# Mutating a helical minibinder against KipR

An aspartate with arginines close on either side sits at the centre of this site on KipR, an HTH-type transcriptional regulator from Achromobacter. A 64-residue minibinder was modelled with its two helices lying across the site. All structures were predictions, and each outcome came from comparing computed assessments of the interface, with nothing measured.

Target sequence: MFNDACGSPRTRVIRCARSRVVPALFPTTTAMSTLKRALAILDLFSLETPVLSAEEIISRLSYSAPTGYRYIRDLTDLGYLLRVTGEGYKLGPRIIELDHLIIDGDPVLGVARPIMREVVDQVGGDVLLSVIHGLRILNIHHERGPDELGIPHGRGRAHPLFRGATAKTIVAFLPRKDQRRLYDAHADEIRDLGLGGTQAEFTGYLDRIRVQGFYLGVGEISPERAGIAVPVFQEDRRVFGALTVTFLATRLNTIAQDKTASLLQSAARRIESLALATRMKELAPAP

Starting binder: MPFSPSDPEDREELYEIEDDLLRIIVRLQRRIEDADEDEAEFLQAIVNIFDQFYSAIEDELDDD

The predicted pose of the binder on its target:
């Protein structure tokens, strides 16, 4: 029936969060650990398919029935899946518990919230903090401003990589080798968006943003909105994410863009400095 | 003192050099936009040289 059920149906999940050590890209299609195979089940869920039967899970990943049911059972017992009425499963409450620990234990988020609120008070837009993990850009915090912007980005929601102030700012501050890797993987999309027909044109586009130190995007995600984003750095000037103010595009004539960018840059530097101080206290030797 | 990637002052100086190289690259790229074919080819060759220096410094900063 199945001659080789070890691989996914040629869909690969690339993990880029392991930057401390040389990125050992996984072998392409032939070897996933048992742990990776079990966790791949979680990646099947989306807003379009929030519930999946055990049979659907097993079929999509081409697992044997005994193996697939064991993984589903173990994930359910650990709270990563939740059985719902009938034969379906959805993502389970253990993920909520883990996110709560991330929120309460994150030194960046803890210092960022009041600083982001100050920016809202000074500029009057929505302020977002976004991070990059494994070439995925995620919102991690949102301070709402006085206007209802209808922003579709919630915590954990992924950004497009090549549209909008947040994404373009983060990508512009990635190392050159990562920018080239992004081009190799996404050349058609980058060309179609007008960001470059060659790798050199793409990196040249990003270089302009990097030298300016911020990016103003108008109508790139939604025609009614504009955003100004600045990079947020971790150690060694490695980009961690971006701090973005989003506002109604009708405010472009009244917003002092350079002043707003400077205010965001100052806020980002404060977040970076205070987050480092918090980490130093957490790493202090125990008495 | 020899360069040390772990020395904060040496790393900061390399970051400043990296930033200066990037500014030169962007200035040249802006000239290319308005250049005729012969000038653009010449300026692009210069850009490629500075991009090699930029990439080498970036790689050194990433290799510690």

Below, residues numbered up to 64 belong to the binder and higher numbers to the target. Each round was made from, and compared with, the best design so far, called the parent sequence.

## 1. E12Q, Y15I, L22K, V26L

In the starting binder, Glu12 grazed the target's Arg237, while Tyr15 rested on Asp236 and Arg237 and hydrogen-bonded to the Asp236 backbone. Leu22 lay against Asp207, Arg210 and Val211, and Val26 against Asp207, Arg208 and Val211. Computed binding fell steeply with the four mutations. The variant could not be placed reliably, so no single cause stood out.

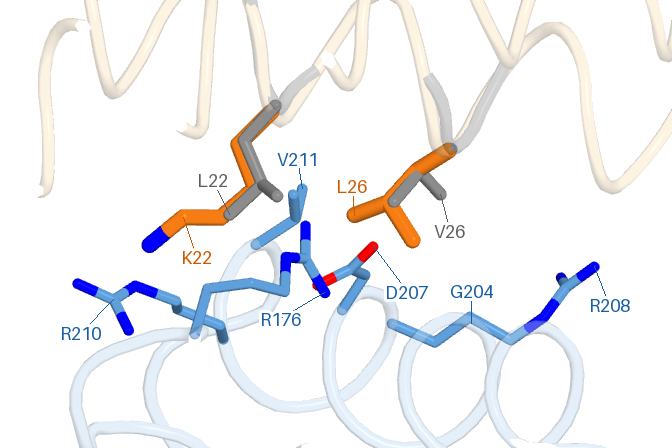
L22K and V26L overlaid on the earlier pose, with old side chains gray, new ones orange and target residues, including Asp207 and Val211, blue. Each close-up shows one of several predicted models, with close polar atoms joined by dashes; the discussion ignores those that don't recur across predictions.

## 2. E12W, L22H, D51E, E58F

Glu12 and Leu22 changed again, along with two residues of the binder's second helix. Asp51 had formed salt bridges with Arg176 and Arg180, and Glu58 had touched Pro175 and Arg176, hydrogen-bonding to the latter's backbone. The calculation strongly disfavored the set and gave no dependable binding mode. Polar histidine may have suited the surface around Val211 poorly.

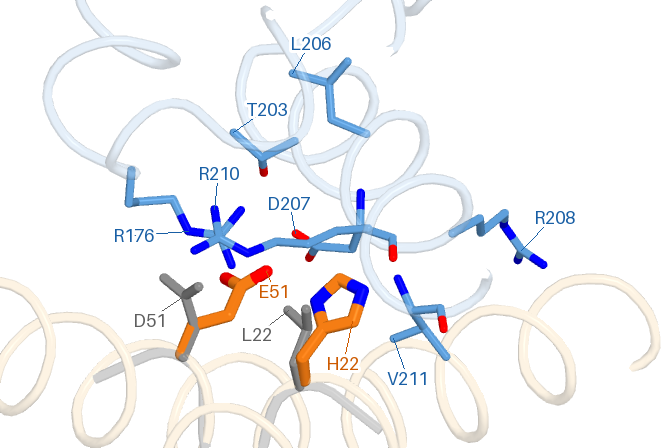
L22H and D51E superimposed on the earlier pose, near target Arg176, Asp207, Arg210 and Val211.

## 3. Y15F, R30N

Y15F removed the hydroxyl from the ring lying on Asp236 and Arg237, and R30N replaced an arginine close to the target's Arg208. The pair was expected to enhance affinity and entered the parent sequence.

Phe15 kept the packing without the backbone hydrogen bond, which suggested that bond was dispensable. Asn30 hydrogen-bonded to Arg208. Exchanging charge repulsion for a neutral polar partner plausibly helped, although neither mutation was tested alone.

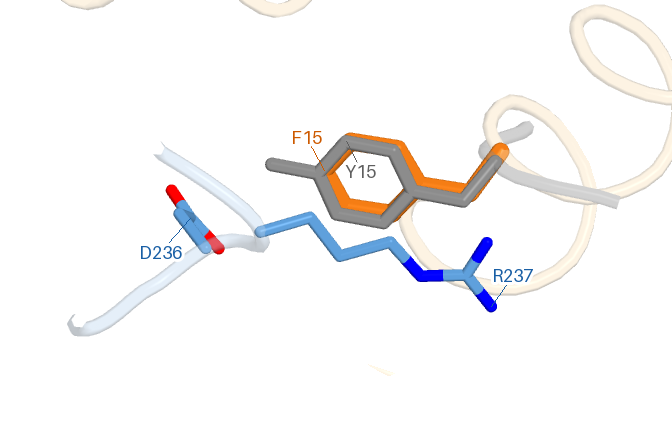
Y15F beside target Asp236 and Arg237.

## 4. E12K, F15M, Q44H, E58K

In the new parent sequence, Glu12 formed a salt bridge with Arg237, Phe15 covered Asp236 and Arg237, Gln44 brushed Ala200, and Glu58 met Pro175 and Arg176. Replacing all four sent computed binding sharply down, and the binder's placement became uncertain. Two acid-to-lysine swaps near target arginines probably introduced repulsion, and losing the aromatic ring may have added to the cost.

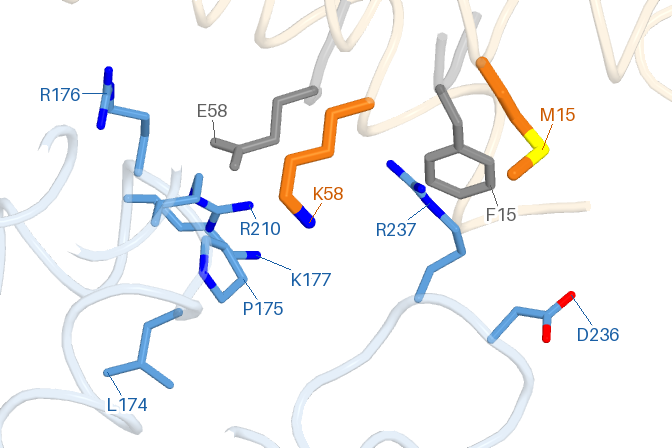
E58K and F15M with target Pro175, Arg176, Lys177, Asp236 and Arg237.

## 5. L22K, E33Y

Leu22 had contacted Asp207, Arg210 and Val211, while Glu33 had paired with Arg208. These mutations were expected to reduce affinity greatly. No trustworthy pose emerged, but a lysine near Arg210 and the loss of a salt bridge were both plausible liabilities.

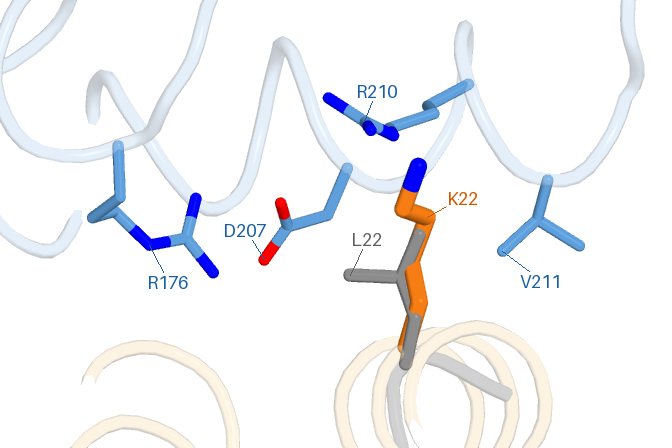
L22K laid onto the earlier pose among target Arg176, Asp207, Arg210 and Val211.

## 6. Q29M, Y54W

Gln29 had sat against Gly204, with a backbone hydrogen bond to Arg208, and Tyr54 had leaned on Arg176. The variant was disfavored by the calculation. Its pose was too uncertain for contacts to explain why, though the larger tryptophan may have fitted poorly beside Arg176.

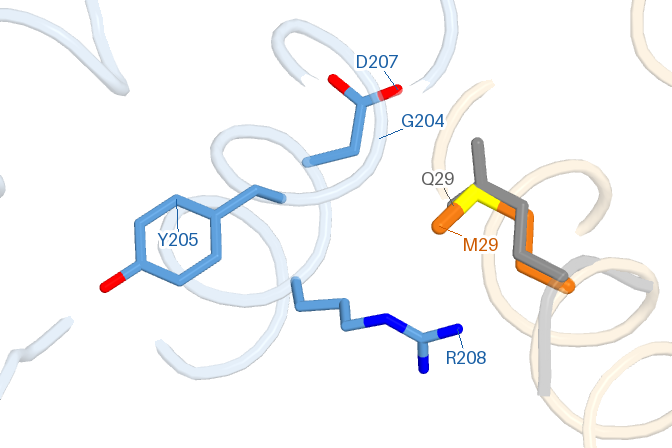
Q29M near target Gly204, Tyr205, Asp207 and Arg208.

## 7. E13R, L22V

Glu13 had no consistent target contact, whereas Leu22 lay on Asp207, Arg210 and Val211. Computed binding went up, and both mutations were carried forward.

Val22 still touched Asp207 and Arg210 but no longer reached Val211, and Arg13 found no steady partner. Elsewhere, Glu58 gained a hydrogen bond to the Lys177 backbone. A smaller nonpolar side chain may have let the helices settle differently, but the contacts did not clearly account for the gain.

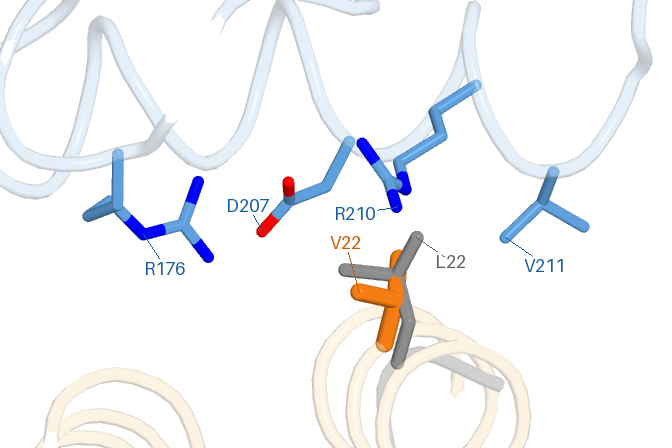
L22V with target Arg176, Asp207, Arg210 and Val211.

## 8. V26K, Q29D

Charged residues replaced Val26, which nestled among Asp207, Arg208 and Val211, and Gln29, which touched Gly204. The calculation weighed heavily against this pair, leaving no reliable pose. A long, positive lysine probably fitted badly in the valine's place next to Arg208, though Asp29 could also have contributed.

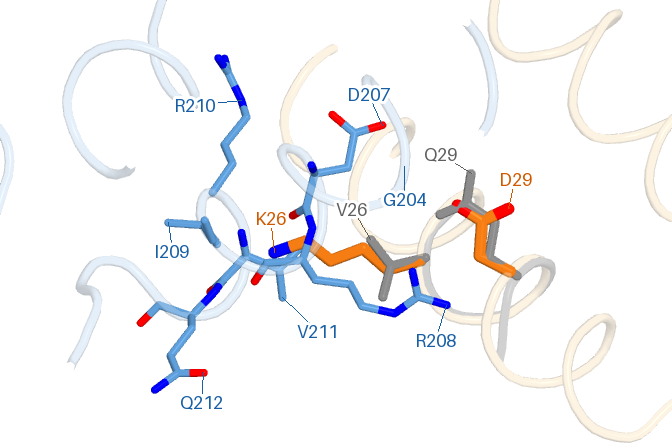
V26K and Q29D overlaid on the earlier pose, by target Gly204, Asp207, Arg208 and Val211.

## 9. R11F, E33K, E58S, D62T

Three of the replaced residues had made salt bridges: Arg11 with Asp236, Glu33 with Arg208, and Asp62 with Lys177. Glu58 had rested on Pro175 and Arg176 and bonded to the backbones of Arg176 and Lys177. Together the mutations were expected to reduce affinity.

Phe11 packed against Asp236 and Arg237, Thr62 met Pro175 and Arg238, and Ser58 kept the Arg176 backbone bond. However, Lys33 put a positive charge beside Arg208, and Asp19 lost its salt bridge with Arg237. The new packing, and a new bridge from Glu18 to Arg210, apparently did not repay the lost charge pairs.

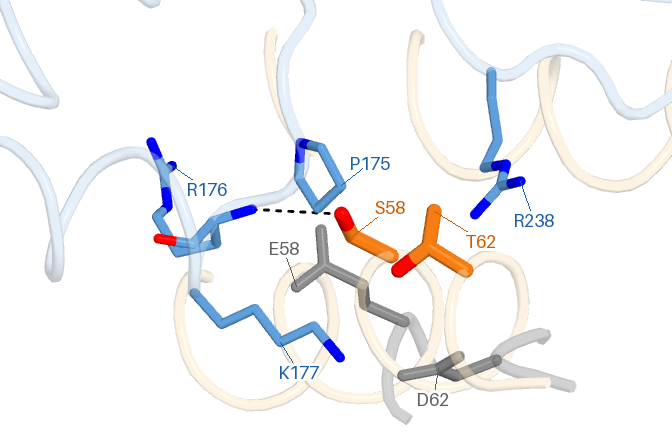
E58S and D62T beside target Pro175, Arg176, Lys177 and Arg238.

## 10. F15K, E58L

Phe15 had lain across Asp236 and Arg237, and Glu58 along the stretch from Pro175 to Lys177. A large drop in computed binding followed their replacement, and the binder had no well-defined position. As in round 4, the ring and the acid disappeared together, so their effects could not be separated. Lys15 may also have been repelled by Arg237.

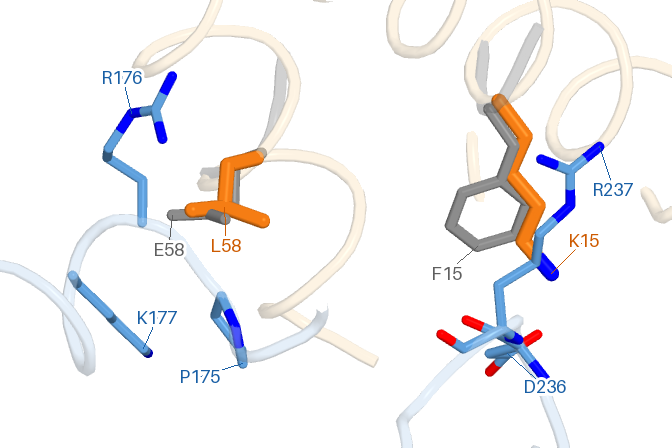
E58L and F15K placed on the earlier pose, with target Pro175, Arg176, Asp236 and Arg237.

## 11. E18Q, D51T

Two acids became neutral: Glu18, which only skimmed Arg210, and Asp51, which bridged Arg176 and Arg180. Computed binding went down. Gln18 made no lasting contact, Thr51 scarcely reached Arg176, and Ser55 lost its hydrogen bond to Arg180. The likely cost was giving up salt bridges with little in return.

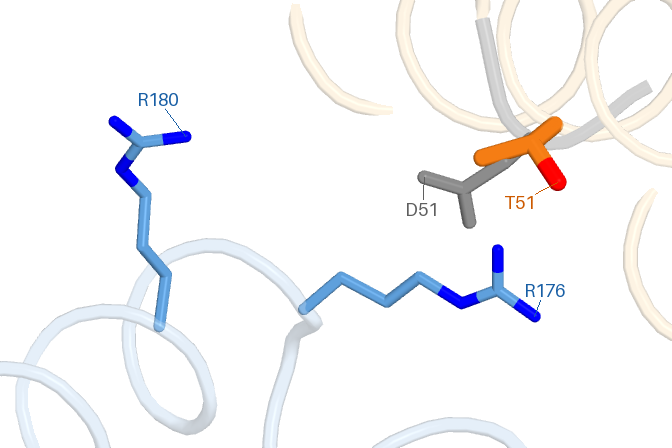
D51T next to target Arg176 and Arg180.

## 12. V22L, Q29L, D51Y, S55F

Val22 had touched Asp207 and Arg210, and Gln29 had touched Gly204. Asp51 had paired with Arg176 and Arg180, and Ser55 had hydrogen-bonded to Arg180. The calculation favored this combination, which became the parent sequence.

The restored Leu22 lay on Asp207, and Leu29 packed against Gly204 and Arg208, with a backbone hydrogen bond to the latter. Tyr51 reached Thr203 and hydrogen-bonded to Asp207, while Phe55 rested on Arg176. Tyr54 switched its hydrogen bond from Arg210 to Arg176, and Glu58 lost its hold on Pro175 and the Arg176 backbone.

Unlike threonine in round 11, tyrosine supplied new contacts in place of the Asp51 salt bridges. Arginine also offers a flat head and an aliphatic stem for nonpolar packing, which may explain why leucine and phenylalanine were accommodated. No one mutation could be credited.

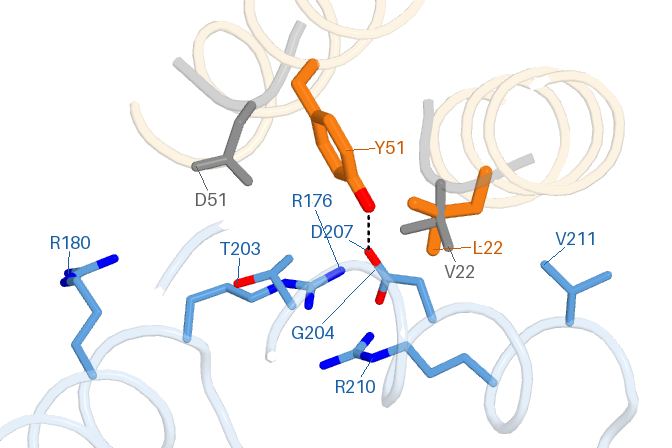
V22L and D51Y among target Arg176, Arg180, Thr203, Asp207 and Arg210.

## 13. R11Y, F15K, V26M, E58Q

Arg11 had paired with Asp236, Phe15 had covered Asp236 and Arg237, and Val26 had sat among Asp207, Arg208 and Val211. Glu58 by now made only glancing contact with Arg176. The mutations were expected to reduce affinity severely, and no credible pose was found. Lysine at 15 and a longer side chain at 26 were again suspects, alongside the lost salt bridge.

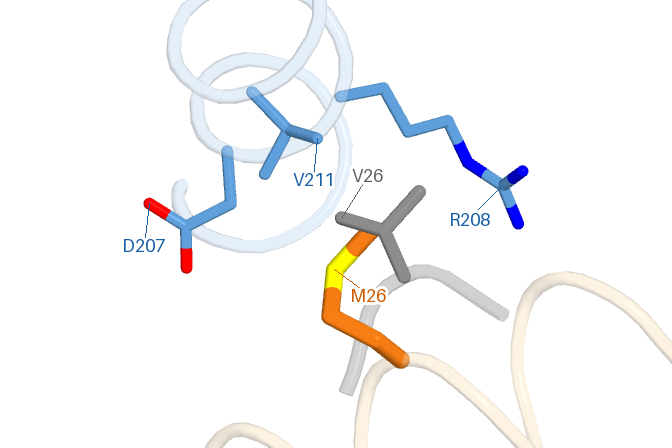
V26M against target Asp207, Arg208 and Val211.

## 14. V26L, D64W

Val26, still against Asp207, Arg208 and Val211, grew by one carbon, and tryptophan replaced the terminal Asp64, which had no stable target contact. This pair was strongly disfavored by the calculation, with no reliable placement. Crowding at position 26 seemed the likelier cause, although an effect of the tryptophan was not excluded.

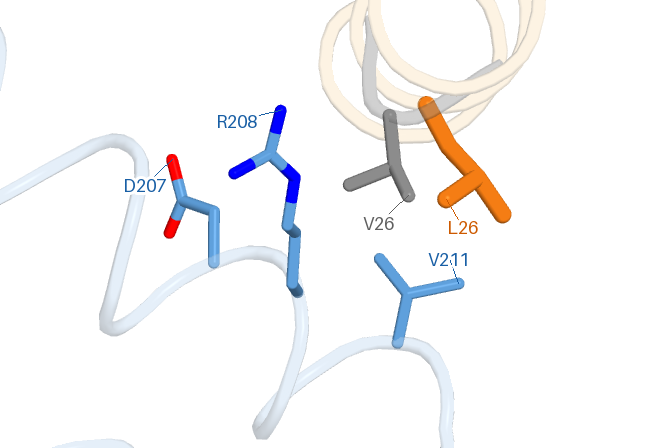
V26L with target Asp207, Arg208 and Val211.

## The resulting design

The best design came from round 12, with a confidently predicted interface and computed binding far above the start. It carried E13R, Y15F, Q29L, R30N, D51Y and S55F, with position 22 back at leucine.

Final binder: MPFSPSDPEDRERLFEIEDDLLRIIVRLLNRIEDADEDEAEFLQAIVNIFYQFYFAIEDELDDD

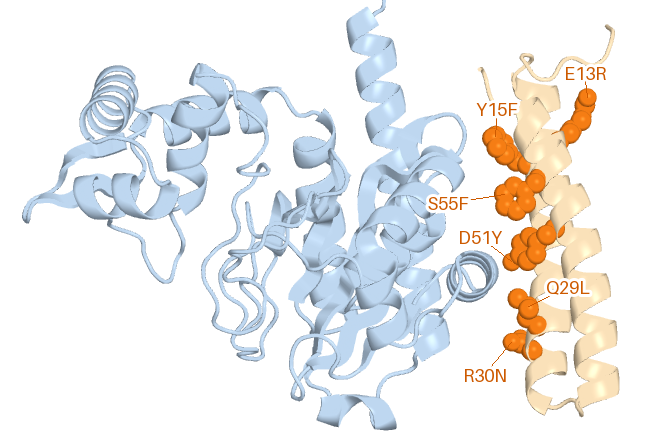
The final complex, with the target pale blue, the binder pale orange and side chains that differ from the start as orange spheres.

## What KipR wants from a binder

The predictions favored a nonpolar strip of Leu22, Val26 and Leu29 along the target helix from Gly204 to Val211, with valine also accepted at 22. They favored aromatic rings around it: Phe15 on Asp236 and Arg237, Tyr54 and Phe55 on Arg176, and Tyr51 bonding to Asp207. Complementary polar residues completed the modelled interface, with Arg11 facing Asp236, Glu12 and Asp19 facing Arg237, and Asn30 and Glu33 facing Arg208.

The predictions disfavored every variant that enlarged Val26, removed the ring at 15, or put lysine or histidine at 22. They also argued against placing lysines near the target's arginines, or surrendering salt bridges without substantial new contacts. Because every round combined mutations, these preferences remain inferences about individual positions.